# A minibinder for a FixG immunoglobulin-like domain

The target was the C-terminal immunoglobulin-like domain of a FixG-type protein from Shewanella, and the binder was a 78-residue miniprotein.

Target sequence: MIIVSGIAYHFLSPQIFVRNHSDRSFYQVIFNLPTSQIIFEPIKANSRQTIYFPPQEKTGLVTYQLIAINGDQVAQGHIKYQFDDSSSQLGTKLSFIIDKRYRP

Starting binder: GKERIDLIVNKGGQRVILRNTIPASEADEVARMAREIVKKVPGVSLEIKREPAPESAPVSSKRNRLLLFIYYLLSDNQ

Modelled complex:
């Protein structure tokens, strides 16, 4: 039985934080990872959210798309981080921050 | 085969969707374990959506199946 180590492994798993420091709400943010996709919706004004996610089995970047309430994509880009092999990913914390003065 | 599985976690009017591709042989077990974990977390509901995935889609490892369940149990969305 190897389930016992699962909790400790979870806290070492990569984590992404979404922090909205603005007074604006958004419909969603989409994160495209090499082997996963993570979607937060809605992104409430002055809020923060987080999730742990599985280590990625392929190398690659994290891209994002920020979608306004009306459905328009108001921002896109990538997080300055590149997934390598799985052992280098443990303890990784990624942050996506919407500035307090953000406007489309 | 492979299946795309969406684990849709709702808490307090907010949703987080974790989308992964897993071997089709593991999809039923992942779904069952996810539902059991969410039953233990007050204020959280789970919706699971599954569909066939192309053979070329990248697959999460077997170890990541266990991590998927733990991820939902310990995610803290406000």
């Amino acid at each position: 039985m190897i389930i016992v180590s699962g909790i400790a492994y979870h806290f070492l798993s990569p984590q992404i934080f979404v922090r909205n420091h603005s007074d604006r709400s958004f419909y969603q943010v989409i994160f495209n990872l090499p082997t996963s996709q993570i979607i937060f919706e809605p992104i409430k004004a002055n809020s923060r959210q987080t999730i742990y996610f599985p280590p990625q089995e392929k190398t690659g970047l994290v891209t994002y798309q920020l979608i306004a309430i009306n459905g328009d994509q108001v921002a896109q880009g990538h997080i300055k981080y590149q997934f390598d092999d799985s052992s280098s990913q443990l303890g990784t914390k990624l942050s996506f921050i919407i500035d307090k003065r953000y406007r489309p | 085969g492979k299946e795309r599985i969406d684990l849709i976690v709702n808490k307090g009017g907010q949703r987080v969707i974790l989308r992964n591709t897993i071997p089709a042989s593991e999809a039923d077990e992942v779904a069952r374990m996810a539902r059991e974990i969410v039953k233990k977390v007050p204020g959280v509901s789970l919706e699971i959506k599954r569909e066939p995935a192309p053979e070329s889609a990248p697959v999460s490892s077997k170890r990541n199946r266990l991590l998927l369940f733990i991820y939902y149990l310990l995610s803290d969305n406000q």

The site centred on the target strand from Gln37 to Glu41, with a neighbouring strand and nearby loops. The starting binder laid its second strand alongside, pairing the backbones of its Arg15, Ile17 and Arg19 with target Glu41, Ile39 and Gln37, respectively.

All structures and effects came from a prediction model and its interface score, without experimental confirmation. Each variant carried the binder mutations in its heading and was compared with the baseline, the best design up to that point.

## Arginine 4 to isoleucine, leucine 74 to tyrosine, asparagine 77 to aspartate, glutamine 78 to aspartate

Predicted affinity was essentially unchanged, so the starting design remained the baseline. Binder positions 4 and 74 had no lasting contact before or after. Near the binder's end, position 77 traded a faint touch on target Gln49 and Thr50 for one on Arg48, which position 78 stopped brushing. These residues were probably too peripheral to matter much.

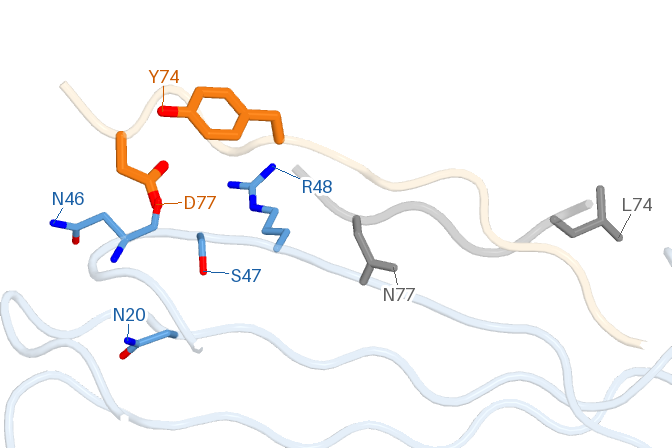
Asparagine 77 to aspartate and leucine 74 to tyrosine near target Asn46, Ser47 and Arg48, with the old binder overlaid on the new pose (old side chains gray, new orange, target blue). In every panel, a dashed line is a polar contact in that particular model; the discussion ignores those that don't recur across predictions.

## Isoleucine 17 to tryptophan, arginine 63 to isoleucine

This pair was expected to reduce affinity and was dropped. Like the isoleucine, binder Trp17 paired with the backbone of target Ile39 and rested against that residue, while position 63 stayed off the interface. Isoleucine generally suits strands well, but the contacts themselves did not explain the loss.

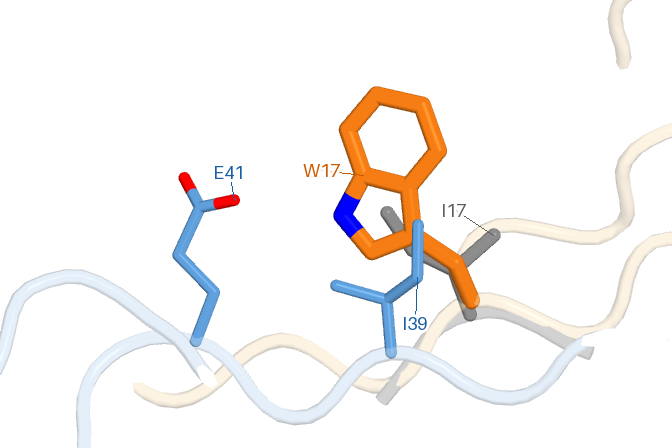
Isoleucine 17 to tryptophan beside target Ile39 and Glu41.

## Arginine 15 to glutamate, leucine 18 to alanine, arginine 63 to valine, leucine 74 to methionine

The variant was inferior by the score and was set aside. Binder Glu15 kept its backbone bond to target Glu41 but replaced a salt bridge with neighbouring negative charges. Leu18 had packed against target Ile38 and Pro54, whereas the small Ala18 only grazed Gln37 and Ile38. In the shifted pose, binder Val63 met target Pro55 and Met74 brushed Thr50. Repulsion and poorer packing were both plausible causes.

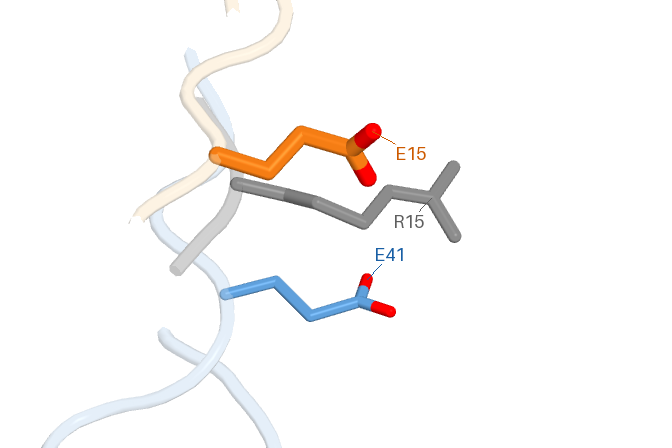
Arginine 15 to glutamate beside target Glu41.

## Arginine 19 to histidine, asparagine 77 to leucine

The result was a predicted loss, and the baseline stood. Binder His19 still packed against and hydrogen-bonded to target Gln37, but their backbones no longer paired. As the pose moved, binder Asn20 lost its bond to target Ser36, Leu77 made no stable contact, and Asp76 reached target Tyr52. This end of the strand pairing appeared to have frayed.

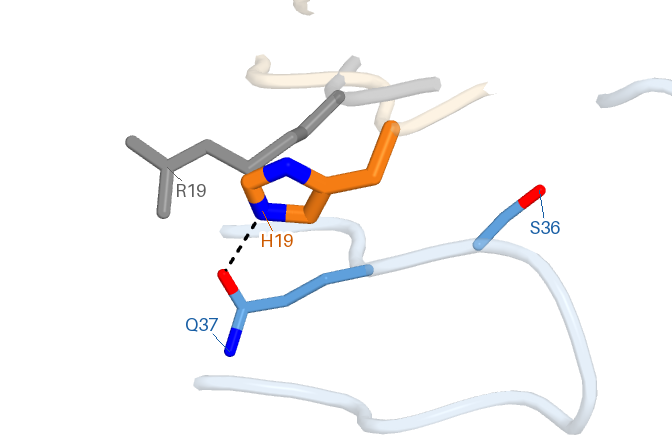
Arginine 19 to histidine near target Ser36 and Gln37.

## Arginine 19 to histidine, serine 75 to asparagine

Predicted affinity was lower, so neither mutation was kept. The pose shifted, and binder His19 again touched target Gln37 without the backbone bond. Position 75 gave up only a marginal contact with target Thr50. Seeing the same defect with a different partner mutation cast suspicion on the histidine.

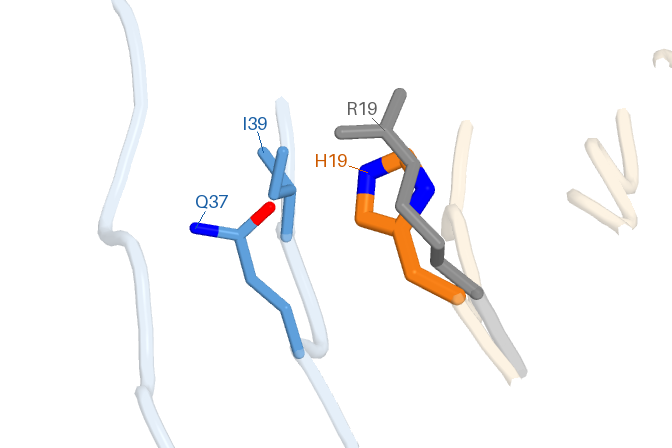
Arginine 19 to histidine near target Gln37 and Ile39.

## Arginine 19 to histidine, proline 58 to glutamine, arginine 63 to leucine, aspartate 76 to serine

These mutations were predicted to diminish binding and were discarded. The strand slipped out of register: binder His19 paired with target Thr35 instead of Gln37, and binder Gly13 took over from Arg15 opposite target Glu41. Binder Val16 left target Phe40, Gln58 lost the proline's packing on target Thr35 and Lys58, and neither Leu63 nor Ser76 held a contact. The new alignment seemed a poorer fit.

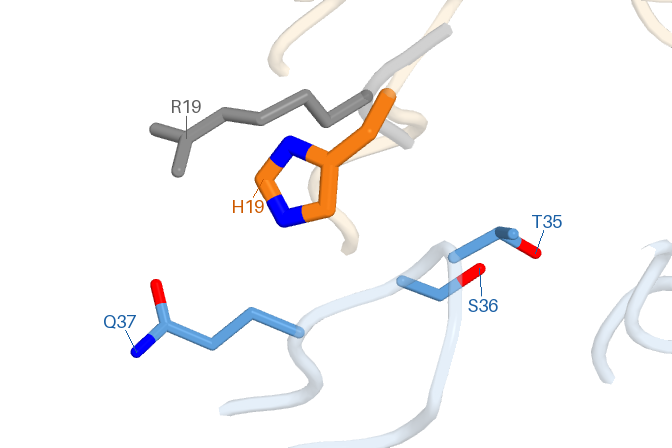
Arginine 19 to histidine near target Thr35, Ser36 and Gln37, with the old binder overlaid on the new pose.

## Arginine 65 to phenylalanine, glutamine 78 to asparagine

This variant was superior by the score and became the baseline. Position 65, in the binder's second helix, had no persistent contact as either residue, and position 78 still just brushed target Arg48. The pose shifted, however, bringing binder Leu68 onto target Phe53 and Tyr72 onto Ile51, while binder Gln14 bonded to the backbone of target Pro42. The benefit was probably indirect, through better seating of the helix.

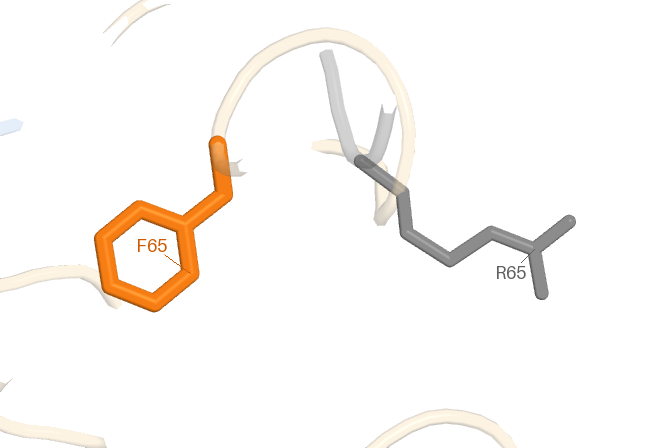
Arginine 65 to phenylalanine, with the old binder overlaid on the new pose and no target residue near enough to draw.

## Glutamine 14 to glutamate, leucine 18 to phenylalanine, leucine 68 to phenylalanine, tyrosine 71 to phenylalanine

The score was about level, and the baseline was retained. Binder Glu14 exchanged hydrogen bonds to target Glu41, Pro42 and Gln49 for a salt bridge with Lys44. Binder Phe18 added target Ile51 to its packing, and Phe68 added Leu33 and Ser36. Lacking a hydroxyl, binder Phe71 lost the bond to target Ser13 but reached Tyr9. Broader packing may have offset the lost hydrogen bonds.

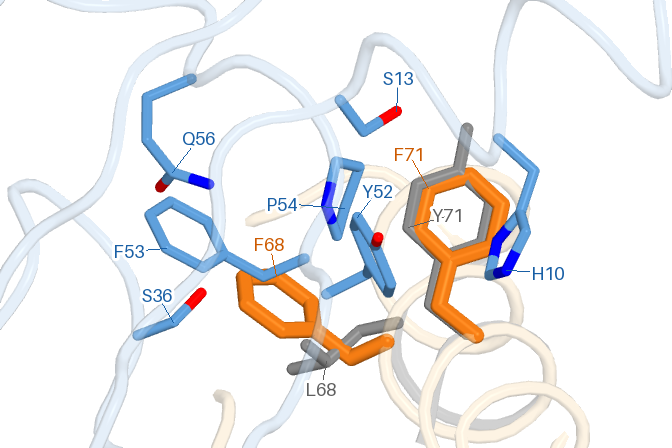
Tyrosine 71 to phenylalanine and leucine 68 to phenylalanine near target His10, Ser13, Ser36, Tyr52, Phe53 and Pro54.

## Arginine 15 to lysine, leucine 18 to lysine

Predicted affinity was far lower, and the variant was rejected. The model could not place it reliably, so its contacts were unknown. Lysine preserved the positive charge that binder Arg15 had offered target Glu41, but at position 18 it put a charge where leucine had met nonpolar target Ile38. That mismatch was the likelier culprit, though it was not tested alone.

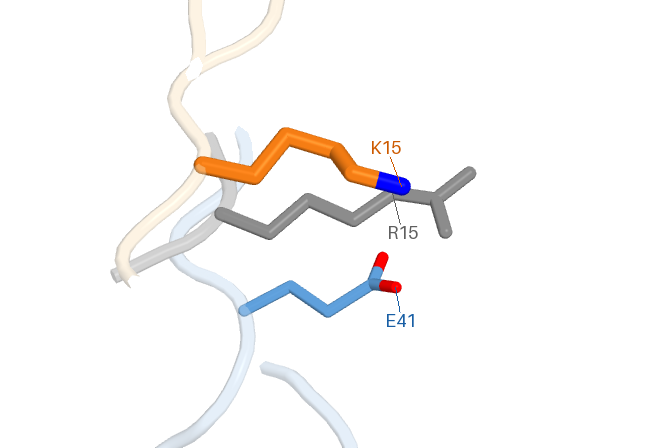
Arginine 15 to lysine with target Glu41.

## Alanine 57 to glutamate, arginine 63 to leucine, asparagine 64 to aspartate, leucine 68 to glutamine

Together these gave a predicted gain and were carried forward. Binder Leu68 had packed against target Ile38, Phe53 and Pro54; Gln68 instead lay against Tyr52 and hydrogen-bonded to its backbone, which leucine's side chain cannot do. Position 64 exchanged a bond to target Glu57 for packing on Pro54 and Pro55, while binder positions 57 and 63 stayed clear.

Elsewhere, binder Leu18 reached target Ile51 and Thr21 paired with target Thr35, although binder Arg19 and Tyr71 lost side-chain hydrogen bonds. The new helix contacts may have helped, but no single mutation could be credited.

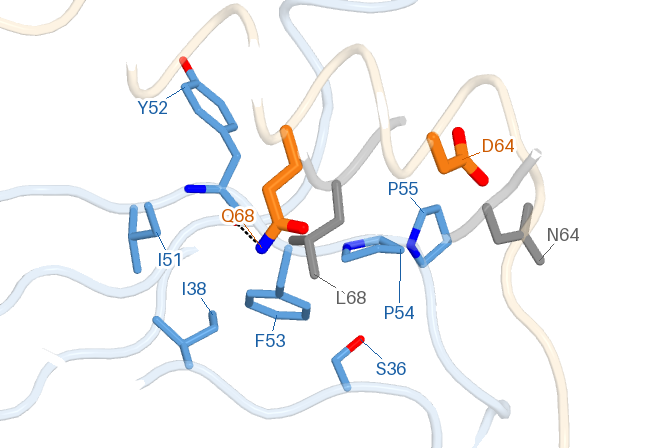
Leucine 68 to glutamine and asparagine 64 to aspartate near target Ile38, Tyr52, Phe53, Pro54 and Pro55.

## Glycine 12 to tryptophan, glutamine 14 to tyrosine, arginine 19 to histidine, asparagine 77 to serine

This set was expected to reduce affinity sharply and was abandoned. No dependable pose emerged. In the baseline, binder Gly12 and Asn77 barely met the target, but Gln14 bonded to target Pro42 and Gln49, and Arg19 paired with Gln37. Bulky rings at one end of the strand and histidine at the other may have disturbed both anchors.

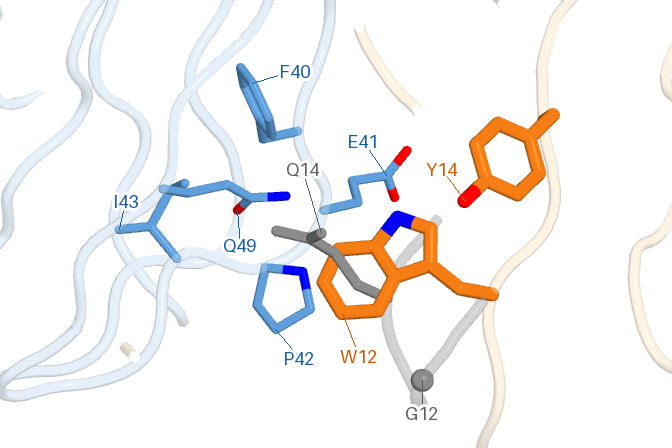
Glutamine 14 to tyrosine and glycine 12 to tryptophan, overlaid on the earlier pose near target Phe40, Glu41, Pro42, Ile43 and Gln49.

## Glycine 1 to aspartate, glycine 12 to asparagine, serine 60 to alanine, serine 61 to asparagine

The combination was predicted to boost binding and became the new baseline. Binder Ala60 kept the packing on target Pro54 but lost serine's hydrogen bond to Thr35, and the other mutated residues made no lasting contact. Binder Asp64 now bonded to target Tyr9, Gln68 reached Phe53 and Pro58 met Lys58, while binder Thr21 lost its backbone pairing. Subtle resettling of the loop and helix may have been responsible.

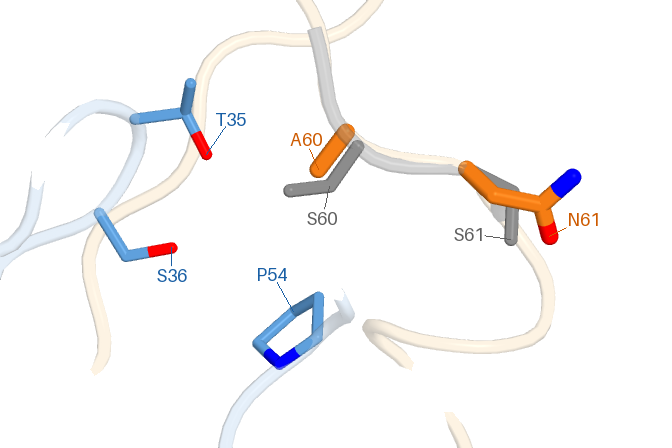
Serine 60 to alanine and serine 61 to asparagine near target Thr35, Ser36 and Pro54.

## Glutamine 14 to histidine, isoleucine 17 to tyrosine, phenylalanine 65 to tryptophan, tyrosine 71 to arginine

A large predicted loss ruled this variant out. Binder His14 touched target Lys44 and Gln49 but lacked glutamine's hydrogen bonds. Tyr17 kept its pairing with target Ile39, and Arg71 stayed on target His10 and Tyr52, adding a bond to Ser13. Binder Trp65 lost a slight touch on target Pro54, Ala60 and Asp64 also left that proline, and Asp64 lost its bond to target Tyr9. Both strand and helix seemed less well anchored.

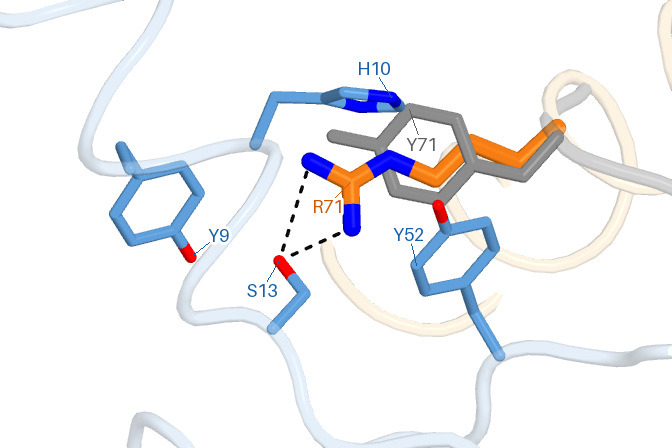
Tyrosine 71 to arginine near target Tyr9, His10, Ser13 and Tyr52.

## Arginine 15 to serine, arginine 19 to glutamine, phenylalanine 65 to proline, tyrosine 71 to valine

The variant was markedly inferior by the score and was not adopted. Binder Ser15 and Gln19 preserved the backbone pairing, but the salt bridge to target Glu41 disappeared. Binder Val71 still met target His10 and Tyr52. Proline tends to disrupt helices, so Pro65 may explain why binder Pro58, Ala60 and Asp64 lost packing on target Lys58, Pro54 and Pro55, respectively.

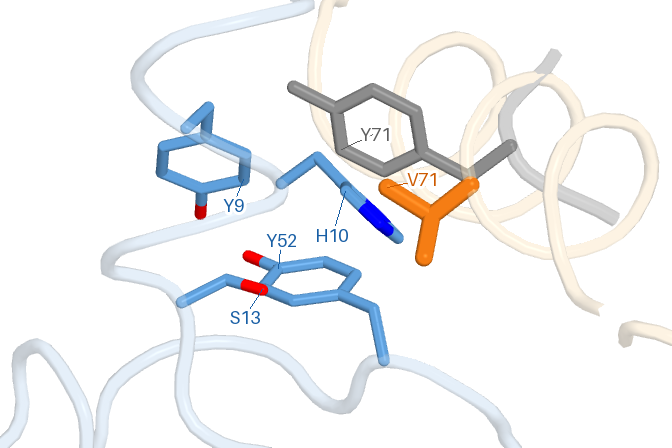
Tyrosine 71 to valine near target Tyr9, His10, Ser13 and Tyr52.

## Arginine 19 to glutamate, aspartate 64 to glutamate

Predicted affinity hardly moved, leaving the baseline in place. Despite its reversed charge, binder Glu19 kept the pairing and packing with target Gln37, suggesting that a positive charge was dispensable there. The longer Glu64 retained aspartate's contacts and added packing on target Tyr9, while binder Leu18 lost touch with target Ile38.

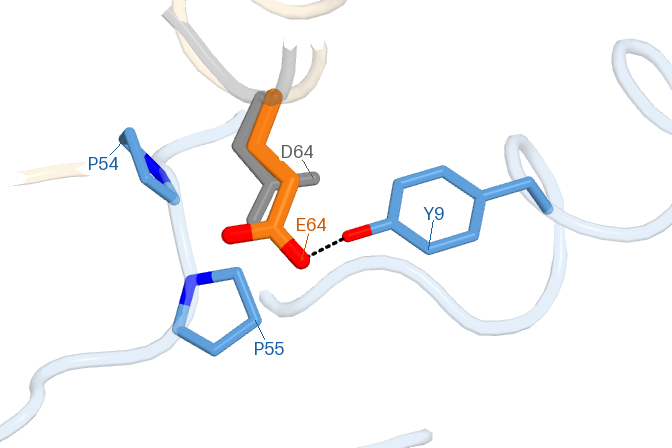
Aspartate 64 to glutamate near target Tyr9, Pro54 and Pro55.

## Proline 58 to tryptophan, asparagine 78 to serine

This pair was roughly neutral by the score and was not retained. Binder Trp58 covered target Thr35 and Lys58, as proline had, and extended to Glu57. Position 78 still skimmed target Ser47 and Arg48, and binder Leu18 left target Ile38. The larger ring apparently offered little net advantage.

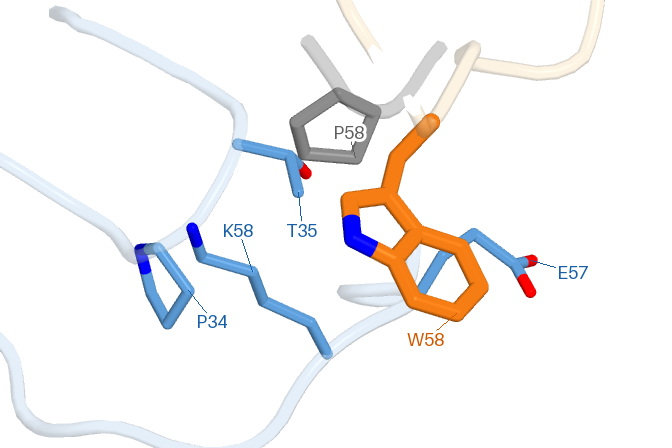
Proline 58 to tryptophan near target Pro34, Thr35, Glu57 and Lys58.

## The final design and what this target wants

The best design combined the three accepted sets, at binder positions 65 and 78; 57, 63, 64 and 68; and 1, 12, 60 and 61. Its predicted affinity was far higher than at the start, and its interface was modelled with confidence.

Final binder: DKERIDLIVNKNGQRVILRNTIPASEADEVARMAREIVKKVPGVSLEIKREPAPESEPVANKLDFLLQFIYYLLSDNN

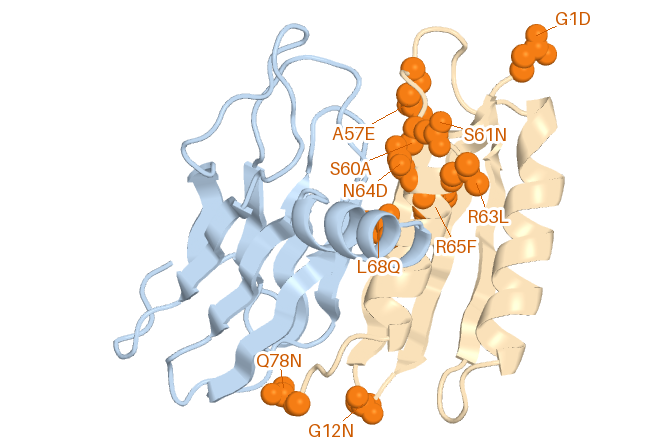
The final complex, with the target pale blue, the binder pale orange and side chains differing from the start as orange spheres.

The predictions favored a binder strand paired in register with target Gln37, Ile39 and Glu41. Along it, they favored Gln14 bonding to target Pro42 and Gln49, Arg15 forming a salt bridge with Glu41, and Asn20 bonding to Ser36. Nonpolar Val16, Ile17 and Leu18 covered target Phe40, Ile39, Ile38 and Ile51. Binder position 19 tolerated glutamate, with the backbone pairing intact.

The predictions also favored a well-seated second helix. It offered an acidic residue at 64 and Leu67 to target Tyr9, Gln68 to the Tyr52 backbone, and aromatic rings at 71 and 72 to His10, Tyr52 and Ile51. Just before it, binder Pro58 lay on target Thr35 and Lys58, and Ala60 on Pro54.

Predicted losses accompanied histidine at binder position 19, any tested replacement of Arg15, alanine or lysine at 18, rings at 14 or 17, tryptophan or proline at 65, and arginine or valine at 71. Since each came with other mutations, these were choices to be wary of rather than isolated causes.